Biochemist: How does an antibody hold a surface that mixes water-loving carboxylates and amides with greasy aromatic rings? That is the problem at this site on a Pedobacter glyoxalase/fosfomycin resistance/dioxygenase domain-containing protein.

The target sequence is: MNNYKDQHTTLPYLMLENAIEFIEFAKIVFNAETKSLNIASDNRTVLSAEIKVGHSMLLLSEAADKYGKAVGNFFIYVGDADETFQRAIFHGSFVVTEVADMDYGRCGGIQDPFGNTWWLTSTT

The starting antibody Fv, numbered sequentially along each chain, is: VH: QVQLVQSGAEVKKPGASVKVSCKASGYTFTRYFMHWVRQAPGQGLEWMGYIVLINGRAKYNEKFKGKATMTSDTSASTAYMELSSLRSDDTAVYYCARHDLFTEITEDYWGQGTTVTVSS VL: DIVMTQSPSTLSASVGDRVTITCKASQSISSGLAWYQQKPGKAPKLLISDATSLQSGVPSRFSGSGSGTEFTLTISSLQPDDFATYFCQQGYGNTHTFGQGTKLEIK

Backbone model:
């Protein structure tokens, strides 16, 4: 159950090629937790999924010909931006912006193998 | 059984190009990166770059940008590395090596190597 | 680029000896280090990933240790089959780099 009064009413909804692999990536890099998963009979096509990343929820499905691909551009707080950045790179992400000190914390940007951009921030 | 089988040895003249292939079998091809590593005679290992096989996007060691081109054909489970404008110092053994996108394991299986000899 | 420096460049030892090979990174790579063995005319073979994780099928006499900038490969009791060149590799940074190699010669 989400805390509806404390939650946003708008949730990101991603339509990704290789959505099942994206869920695995999110678990490894962002410690995501699968909250629901509806897979087609082929054991690969994600019809719908909900994953929790930190205290936030992402909705996603496999990209379909009718609706095409819809990727995200996310700002995300993480425990350690340097660690998360390096894990993302190790697991196939590309650098958008190297991790550096900013007034509000350590920040960097990566693009994951699925086309999503993640702007990582950690505050000490 | 995991196999990475590379194309055979090549002898080239300076200025030519060469395309090395690496055919994979026994595993899910798109789950992996494919790295390319070269070794000049009597020298150590030099990382050239990799291709992310799930999306075909390549990352190059800066030294090889404009020199090497990495591509793949997922329907044939084959990775390619092409070298252009060959010079004698490109003489080396060229290896492909796989790297699982989703584990902490690095280049766990290597092709047998392809010897490219550049001489006039 | 992260520079990987191995020592020694050449190591001579006898069967049964305990040997160590050291790899130093120019900046922290956390645990993002692998060790490879290469015999003449053969492709490299992965021994250890993530600094300490022994690859399946690799004899237990091989072990890895370290984190940050200093890493060690240890062979607890050298066997004749262990004659080879050993490389460390970092994959932590944006690019990958290998150490220059350590040739292990058996007396």
């Amino acid at each position: 159950m989400n805390n509806y009064k404390d939650q946003h009413t708008t949730l990101p909804y991603l339509m990704l090629e290789n959505a099942i692999e994206f869920i695995e990536f999110a678990k490894i890099v962002f410690n995501a937790e699968t909250k629901s998963l509806n897979i087609a009979s082929d054991n690969r096509t994600v019809l719908s999924a909900e994953i929790k990343v930190g205290h936030s929820m992402l909705l996603l499905s496999e990209a379909a010909d009718k609706y095409g691909k819809a990727v995200g551009n996310f700002f995300i707080y993480v425990g350690d931006a340097d660690e998360t950045f390096q894990r993302a790179i190790f697991h196939g992400s590309f650098v958008v912006t190297e991790v550096a000190d900013m007034d509000y914390g350590r920040c960097g940007g990566i693009q994951d193998p699925f086309g999503n951009t993640w702007w990582l921030t950690s505050t000490t | 059984q995991v196999q990475l089988v590379q194309s055979g040895a090549e002898v080239k003249k300076p200025g030519a190009s060469v395309k090395v292939s690496c055919k994979a079998s026994g595993y899910t091809f798109t789950r992996y990166f494919m790295h390319w590593v070269r070794q000049a005679p009597g020298q150590g290992l030099e990382w050239m770059g990799y291709i992310v096989l799930i999306n075909g996007r390549a990352k190059y060691n800066e030294k090889f940008k404009g020199k090497a081109t990495m591509t793949s054909d997922t329907s044939a489970s084959t990775a390619y590395m092409e070298l252009s404008s060959l010079r004698s110092d490109d003489t080396a053994v060229y290896y492909c090596a796989r790297h699982d996108l989703f584990t902490e394991i690095t280049e766990d299986y290597w092709g047998q190597g392809t010897t490219v000899t550049v001489s006039s | 680029d992260i520079v990987m420096t191995q020592s020694p460049s050449t190591l001579s030892a006898s069967v049964g000896d305990r040997v160590t090979i050291t790899c130093k990174a120019s900046q922290s790579i956390s645990s993002g280090l692998a060790w490879y063995q290469q015999k003449p005319g053969k492709a490299p073979k992965l021994l250890i990933s993530d600094a300490t994780s022994l690859q399946s099928g690799v004899p237990s006499r091989f072990s890895g240790s370290g984190s940050g900038t200093e890493f060690t490969l240890t062979i607890s009791s050298l066997q004749p089959d262990d004659f080879a060149t050993y490389f460390c590799q970092q994959g932590y940074g944006n690019t990958h780099t290998f150490g220059q190699g350590t040739k292990l010669e058996i007396k």

Structural biologist: The structures and binding effects we discuss are all model predictions, and experiments might show something different.

Biochemist: Take heavy-chain T103S, where the threonine only grazes target Phe90 and His91. Would this candidate bind less well than the start?

Structural biologist: No, it is predicted to bind better, and becomes the working design, our basis for comparison. Serine grazes the same residues, so the contacts don't explain the gain. Perhaps a smaller side chain suits this loop, CDR-H3.

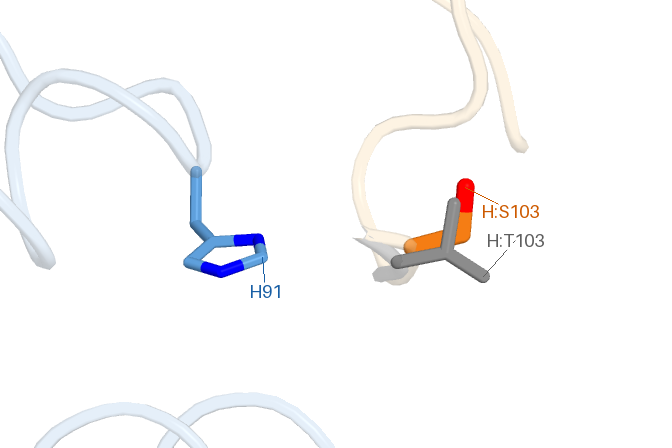
Heavy-chain T103S near target His91, with the old side chain gray, the new one orange and the target blue. These views use one predicted model apiece and draw its polar contacts as dashes; the text goes by what most predictions agree on, which may be fewer bonds.

Biochemist: Heavy-chain His99 rests against target Phe90. Would you classify H99Y as affinity-enhancing, affinity-reducing or neutral?

Structural biologist: Strongly affinity-reducing in the prediction, so histidine stays. The model finds no reliable arrangement for the complex, leaving the new contacts unknown. The larger ring may not fit beside Phe90.

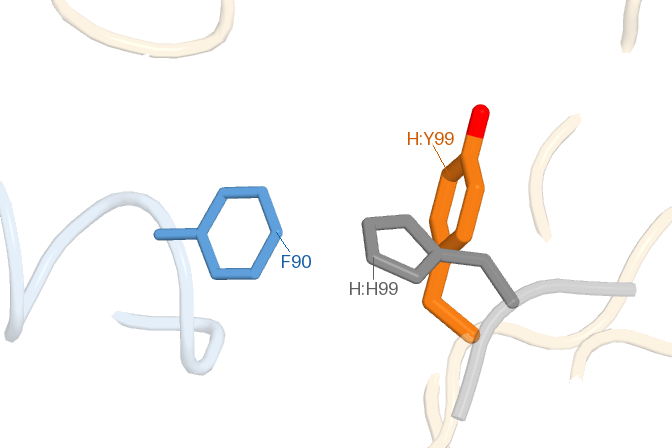
Heavy-chain H99Y with target Phe90.

Biochemist: Light-chain Asn94 hydrogen-bonds to target Glu98. I wonder how N94Q affects recognition.

Structural biologist: Predicted recognition improves, and the substitution is kept. Glutamine preserves that bond and also lies against target Val95. Its extra methylene probably lets it reach the strand while still offering an amide.

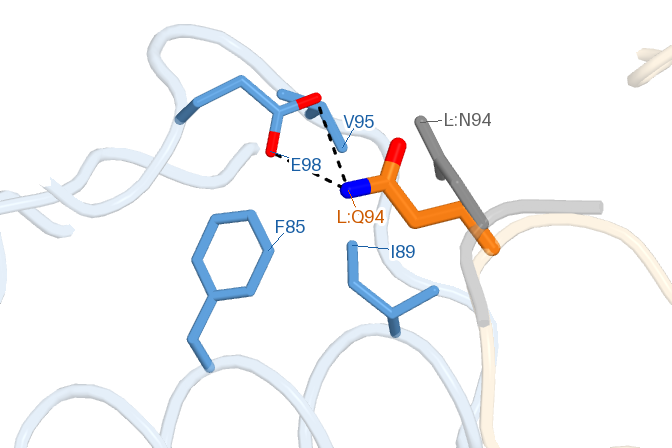
Light-chain N94Q with target Phe85, Ile89, Val95 and Glu98.

Biochemist: Heavy-chain Ser103 hardly meets target Phe90 and His91. Would S103H bind less well than the working design?

Structural biologist: Yes, far less well by prediction, so serine stays. Histidine makes equally marginal contact, and heavy-chain Ile54 even gains contact with target Pro113. Neither explains the loss, though serine outranking both threonine and histidine suggests that this position favors something small.

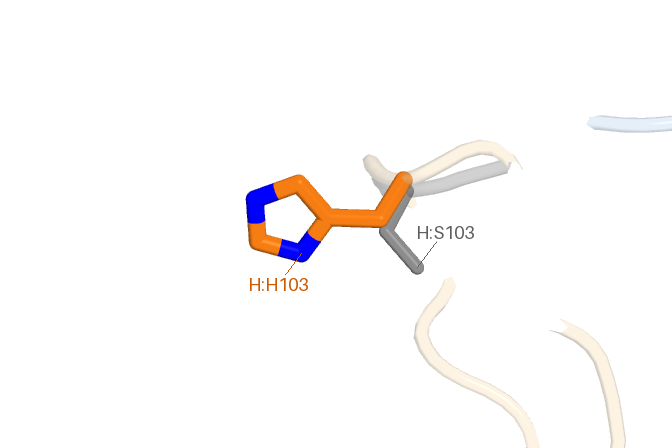
Heavy-chain S103H, with no target residue close enough to draw.

Biochemist: Light-chain Gly32 has no consistent contact with the target. How would you classify G32Y?

Structural biologist: As affinity-enhancing in the model, and it is carried forward. Tyrosine lies against target Gln86 and Phe90 and hydrogen-bonds to the Arg87 backbone, plausibly covering helix surface that glycine cannot reach. Nearby, the backbone hydrogen bond to target Gln86 passes from light-chain Tyr92 to Gly93, and light-chain Gln94 loses its bond to target Glu98.

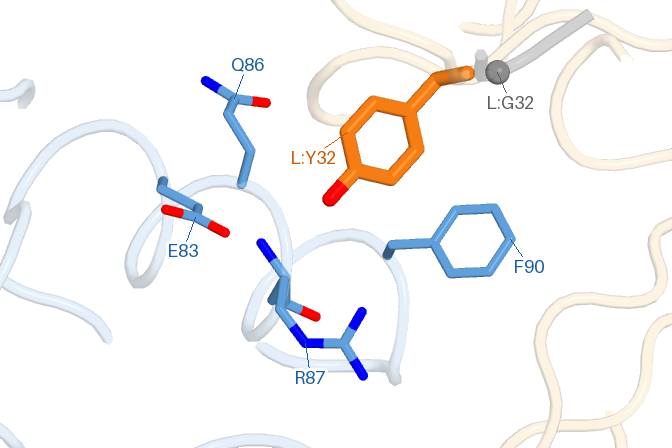
Light-chain G32Y with target Glu83, Gln86, Arg87 and Phe90.

Biochemist: Now combine heavy-chain R57L, F102L and E104F with light-chain G93L. Heavy-chain Arg57 touches target Phe94 and hydrogen-bonds to Gln111, while heavy-chain Phe102 sits against target Glu21, Glu24, Phe25 and Ile28. Heavy-chain Glu104 forms a salt bridge with target Arg87 and a hydrogen bond with His91, and the light-chain Gly93 backbone bonds to target Gln86. What happens to recognition?

Structural biologist: It is predicted to suffer greatly, and none is kept. Both heavy-chain leucines retain the old packing partners, but the bond to target Gln111 disappears. Heavy-chain Phe104 trades its polar links for contact with target Phe90, and light-chain Leu93 trades its backbone bond for contact with target Phe85, Gln86 and Ile89. Neighboring contacts shift too. Greasy contact may be a poor exchange for paired polar groups, but no single substitution can be blamed.

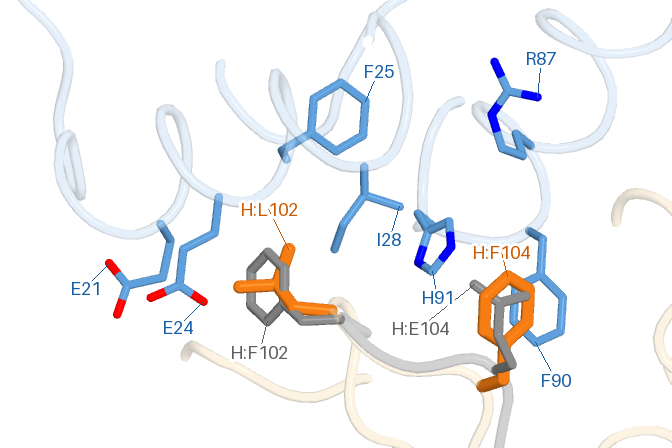
Heavy-chain F102L and E104F with target Glu21, Glu24, Phe25, Ile28, Arg87, Phe90 and His91.

Biochemist: Would heavy-chain F102S alone weaken binding, removing the ring that meets target Glu21, Glu24, Phe25 and Ile28?

Structural biologist: Yes, predicted binding falls sharply, so phenylalanine stays. Serine touches only Glu24. Heavy-chain Arg31 also loses its salt bridge to target Glu24, and heavy-chain Ile54 its contact with target Glu21. The ring probably both covers this helix and steadies its neighbors.

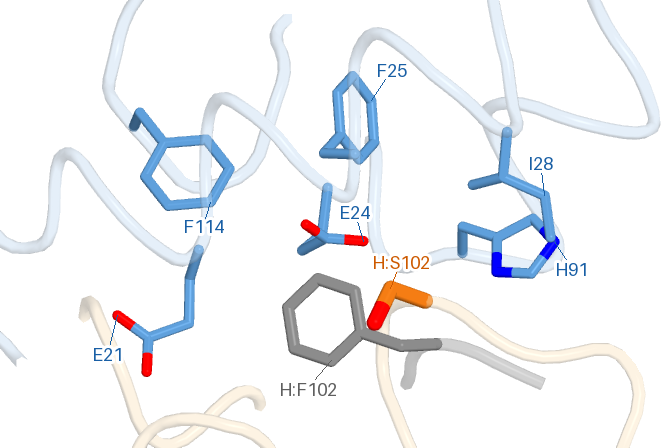
Heavy-chain F102S with target Glu21, Glu24, Phe25, Ile28, His91 and Phe114.

Biochemist: Heavy-chain Leu101 leans on target His91 and hydrogen-bonds to it through the backbone. Is L101V enhancing, reducing or neutral?

Structural biologist: It greatly reduces computed affinity and is dropped. Valine keeps the backbone bond but loses the packing, although light-chain Gln94 regains its bond to target Glu98. Shorter and branched nearer the backbone, valine seems to lack the necessary reach.

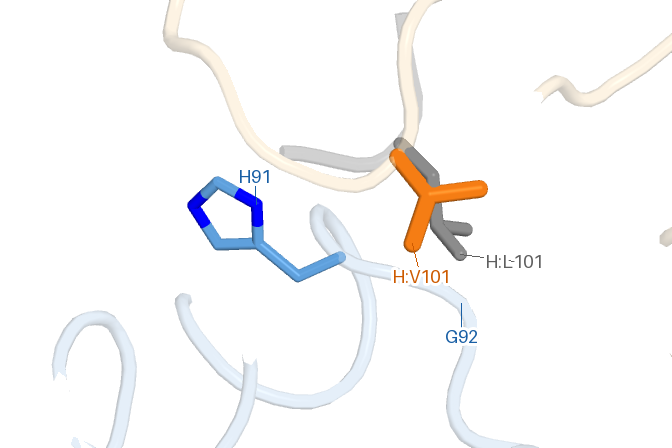
Heavy-chain L101V with target His91 and Gly92.

Biochemist: Heavy-chain Val52 contacts target Phe94. Can you help me understand what V52Y does to recognition?

Structural biologist: Modelled recognition suffers badly, so valine remains. Tyrosine meets target Pro113 instead of Phe94. Light-chain Gly93 loses its bond to target Gln86, while light-chain Gln94 gains one to target Glu98. Changes that far away suggest the bulky ring nudges the whole antibody.

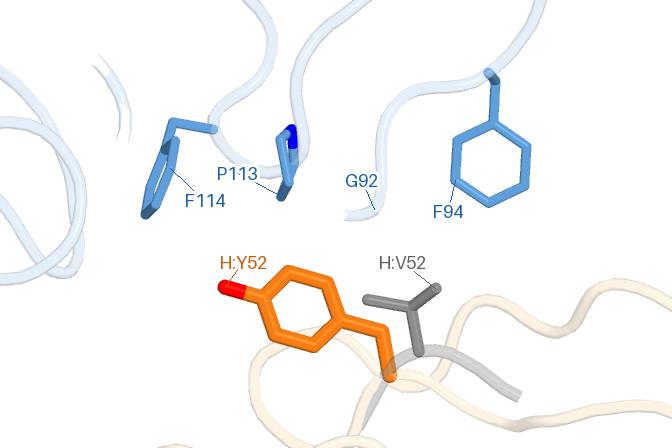
Heavy-chain V52Y with target Gly92, Phe94, Pro113 and Phe114.

Biochemist: In the working design, light-chain Gln94 now touches target Ile89, Phe94 and Val95 and hydrogen-bonds to the Val95 backbone. Would Q94W bind less well?

Structural biologist: Yes, it is expected to bind less well, and glutamine stays. Tryptophan retains only the packing against Val95. A slender, flexible amide apparently matches this strand's backbone better than a rigid indole does.

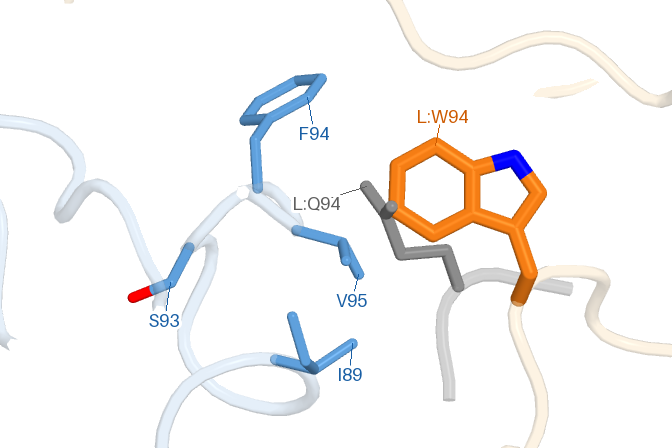
Light-chain Q94W with target Ile89, Ser93, Phe94 and Val95.

Biochemist: How would you classify heavy-chain R57P, given that the arginine lies against target Phe94 and bonds to Gln111?

Structural biologist: As strongly affinity-reducing by prediction, so it is set aside. Proline still touches Phe94 but cannot donate a hydrogen bond to Gln111. That loss may matter, as it may with leucine here, and proline could also strain the loop.

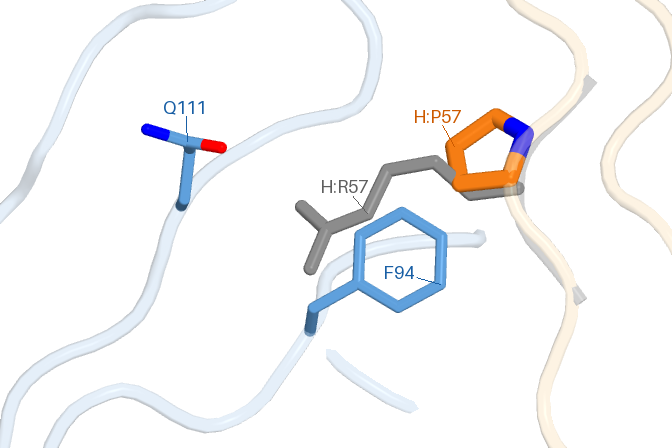
Heavy-chain R57P with target Phe94 and Gln111.

Biochemist: Back to heavy-chain His99, against target Phe90. I wonder what H99L does to recognition.

Structural biologist: It suffers severely in the model, and histidine again stays. Leucine makes no lasting target contact. Heavy-chain Glu104 loses its salt bridge to target Arg87 and heavy-chain Thr106 leaves target Phe90, although heavy-chain Val52 picks up target Gly92. Taken with tyrosine, this suggests that a moderately sized polar residue helps seat CDR-H3.

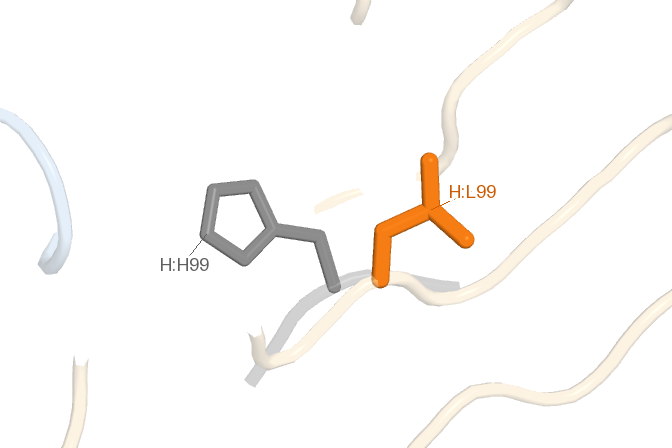
Heavy-chain H99L, with the old binder laid onto the new pose and no target residue close enough to draw.

Biochemist: Heavy-chain Tyr50 just brushes target Phe94. Would Y50N bind less well?

Structural biologist: Yes, predicted binding is weaker, so tyrosine is retained. Asparagine has no stable target contact. Heavy-chain Phe33 loses target His91, and light-chain Gly93 its bond to target Gln86. New hydrogen bonds, from heavy-chain Lys59 to the target Ser93 backbone and from light-chain Gln94 to target Glu98, apparently don't compensate. The tyrosine may support the residues around it.

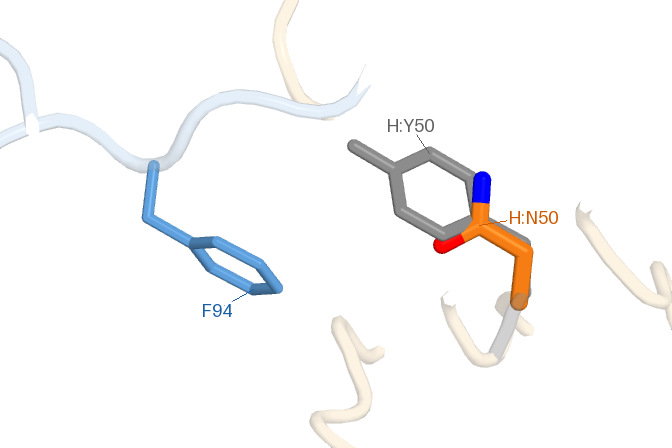
Heavy-chain Y50N with target Phe94.

Biochemist: Heavy-chain Arg31 forms a salt bridge with target Glu24. Is R31N enhancing, reducing or neutral?

Structural biologist: About neutral for predicted affinity, and the working design is unchanged. Asparagine gives up the bridge and only skims target Glu21. The ion pair may earn little more than it costs to pull both charges from water.

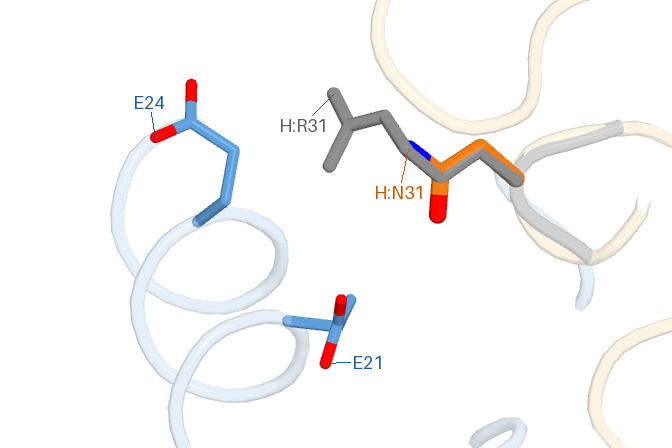
Heavy-chain R31N with target Glu21 and Glu24.

Biochemist: Consider heavy-chain R31Y, R57T and L101R with light-chain Y32F. On the heavy chain, Arg31 pairs with target Glu24, Arg57 engages target Phe94 and Gln111, and Leu101 holds target His91. Light-chain Tyr32 meets target Gln86, Phe90 and the Arg87 backbone. How does recognition fare?

Structural biologist: Far worse by prediction, so the candidate is dropped. No dependable structure emerges from which to read contacts. Losing the arginines' reach, the leucine's packing or the tyrosine's hydroxyl could contribute, but their effects cannot be separated.

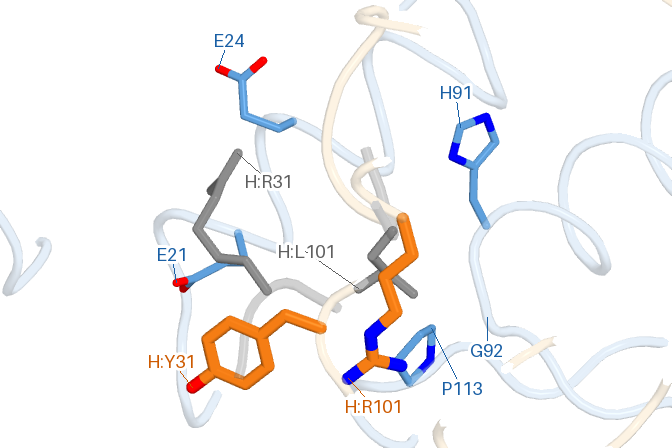
Heavy-chain L101R and R31Y with target Glu21, Glu24, His91, Gly92 and Pro113.

Biochemist: Consider heavy-chain R31H and H99Q with light-chain G91S and H96R. Heavy-chain Arg31 pairs with target Glu24, and heavy-chain His99 touches target Phe90. Light-chain Gly91 scarcely reaches that ring, and light-chain His96 has no regular target partner. Would this candidate bind less well?

Structural biologist: No, it is predicted to bind better, and all four are kept. Heavy-chain His31 touches and hydrogen-bonds to target Glu21, while heavy-chain Gln99 bonds to the target Phe90 backbone. Light-chain Ser91 sits against that same phenylalanine, which light-chain Arg96 only brushes. A closer polar fit around it may help, but no substitution is tested alone, so the credit belongs to the group.

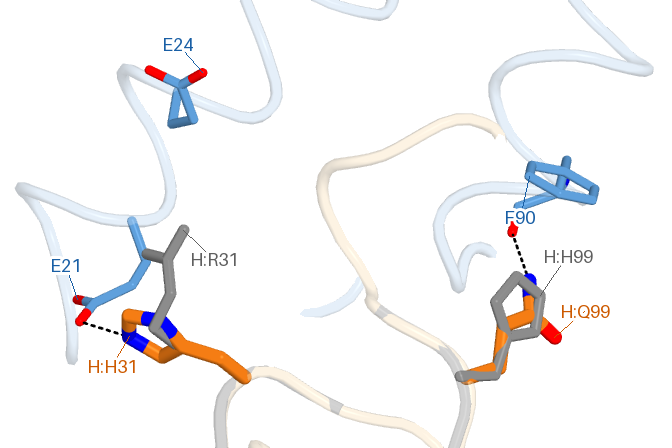
Heavy-chain R31H and H99Q with target Glu21, Glu24 and Phe90.

Biochemist: Which candidate is best overall?

Structural biologist: That one, with a confidently modelled interface and predicted binding far better than the start. It carries heavy-chain R31H, H99Q and T103S, and light-chain G32Y, G91S, N94Q and H96R.

Its sequence is: VH: QVQLVQSGAEVKKPGASVKVSCKASGYTFTHYFMHWVRQAPGQGLEWMGYIVLINGRAKYNEKFKGKATMTSDTSASTAYMELSSLRSDDTAVYYCARQDLFSEITEDYWGQGTTVTVSS VL: DIVMTQSPSTLSASVGDRVTITCKASQSISSYLAWYQQKPGKAPKLLISDATSLQSGVPSRFSGSGSGTEFTLTISSLQPDDFATYFCQQSYGQTRTFGQGTKLEIK

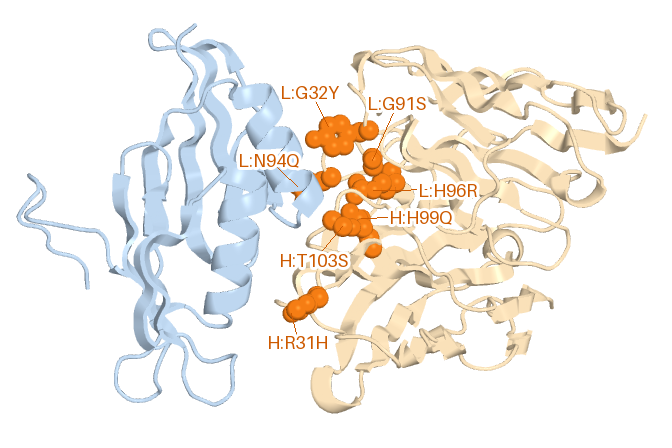
The whole final complex, with the target pale blue, the binder pale orange and side chains that differ from the start as orange spheres.

Biochemist: So what does this target want from a binder?

Structural biologist: Along its helices, the predictions favor broad side chains with enough reach: heavy-chain Phe102 against target Phe25 and Ile28, heavy-chain Leu101 against target His91, and light-chain Tyr32 against target Gln86 and Phe90. Polar partners accompany them, namely heavy-chain Glu104 and histidine or glutamine at heavy-chain 99, though the glutamate and glutamine are judged only in combinations.

Along the strands, they favor compact heavy-chain Val52 beside target Phe94, with heavy-chain Tyr50 nearby, and long side chains that both pack and hydrogen-bond: heavy-chain Arg57 to target Gln111, and light-chain Gln94 to the target Val95 backbone. Heavy-chain 103 does best as a small serine, while the salt bridge from heavy-chain 31 looks dispensable.

The predictions disfavor added bulk at heavy-chain 52 and 103, tyrosine or leucine at heavy-chain 99, tryptophan at light-chain 94, shrinking heavy-chain 50, 101 or 102, and trading well-placed hydrogen bonds for greasy contact alone.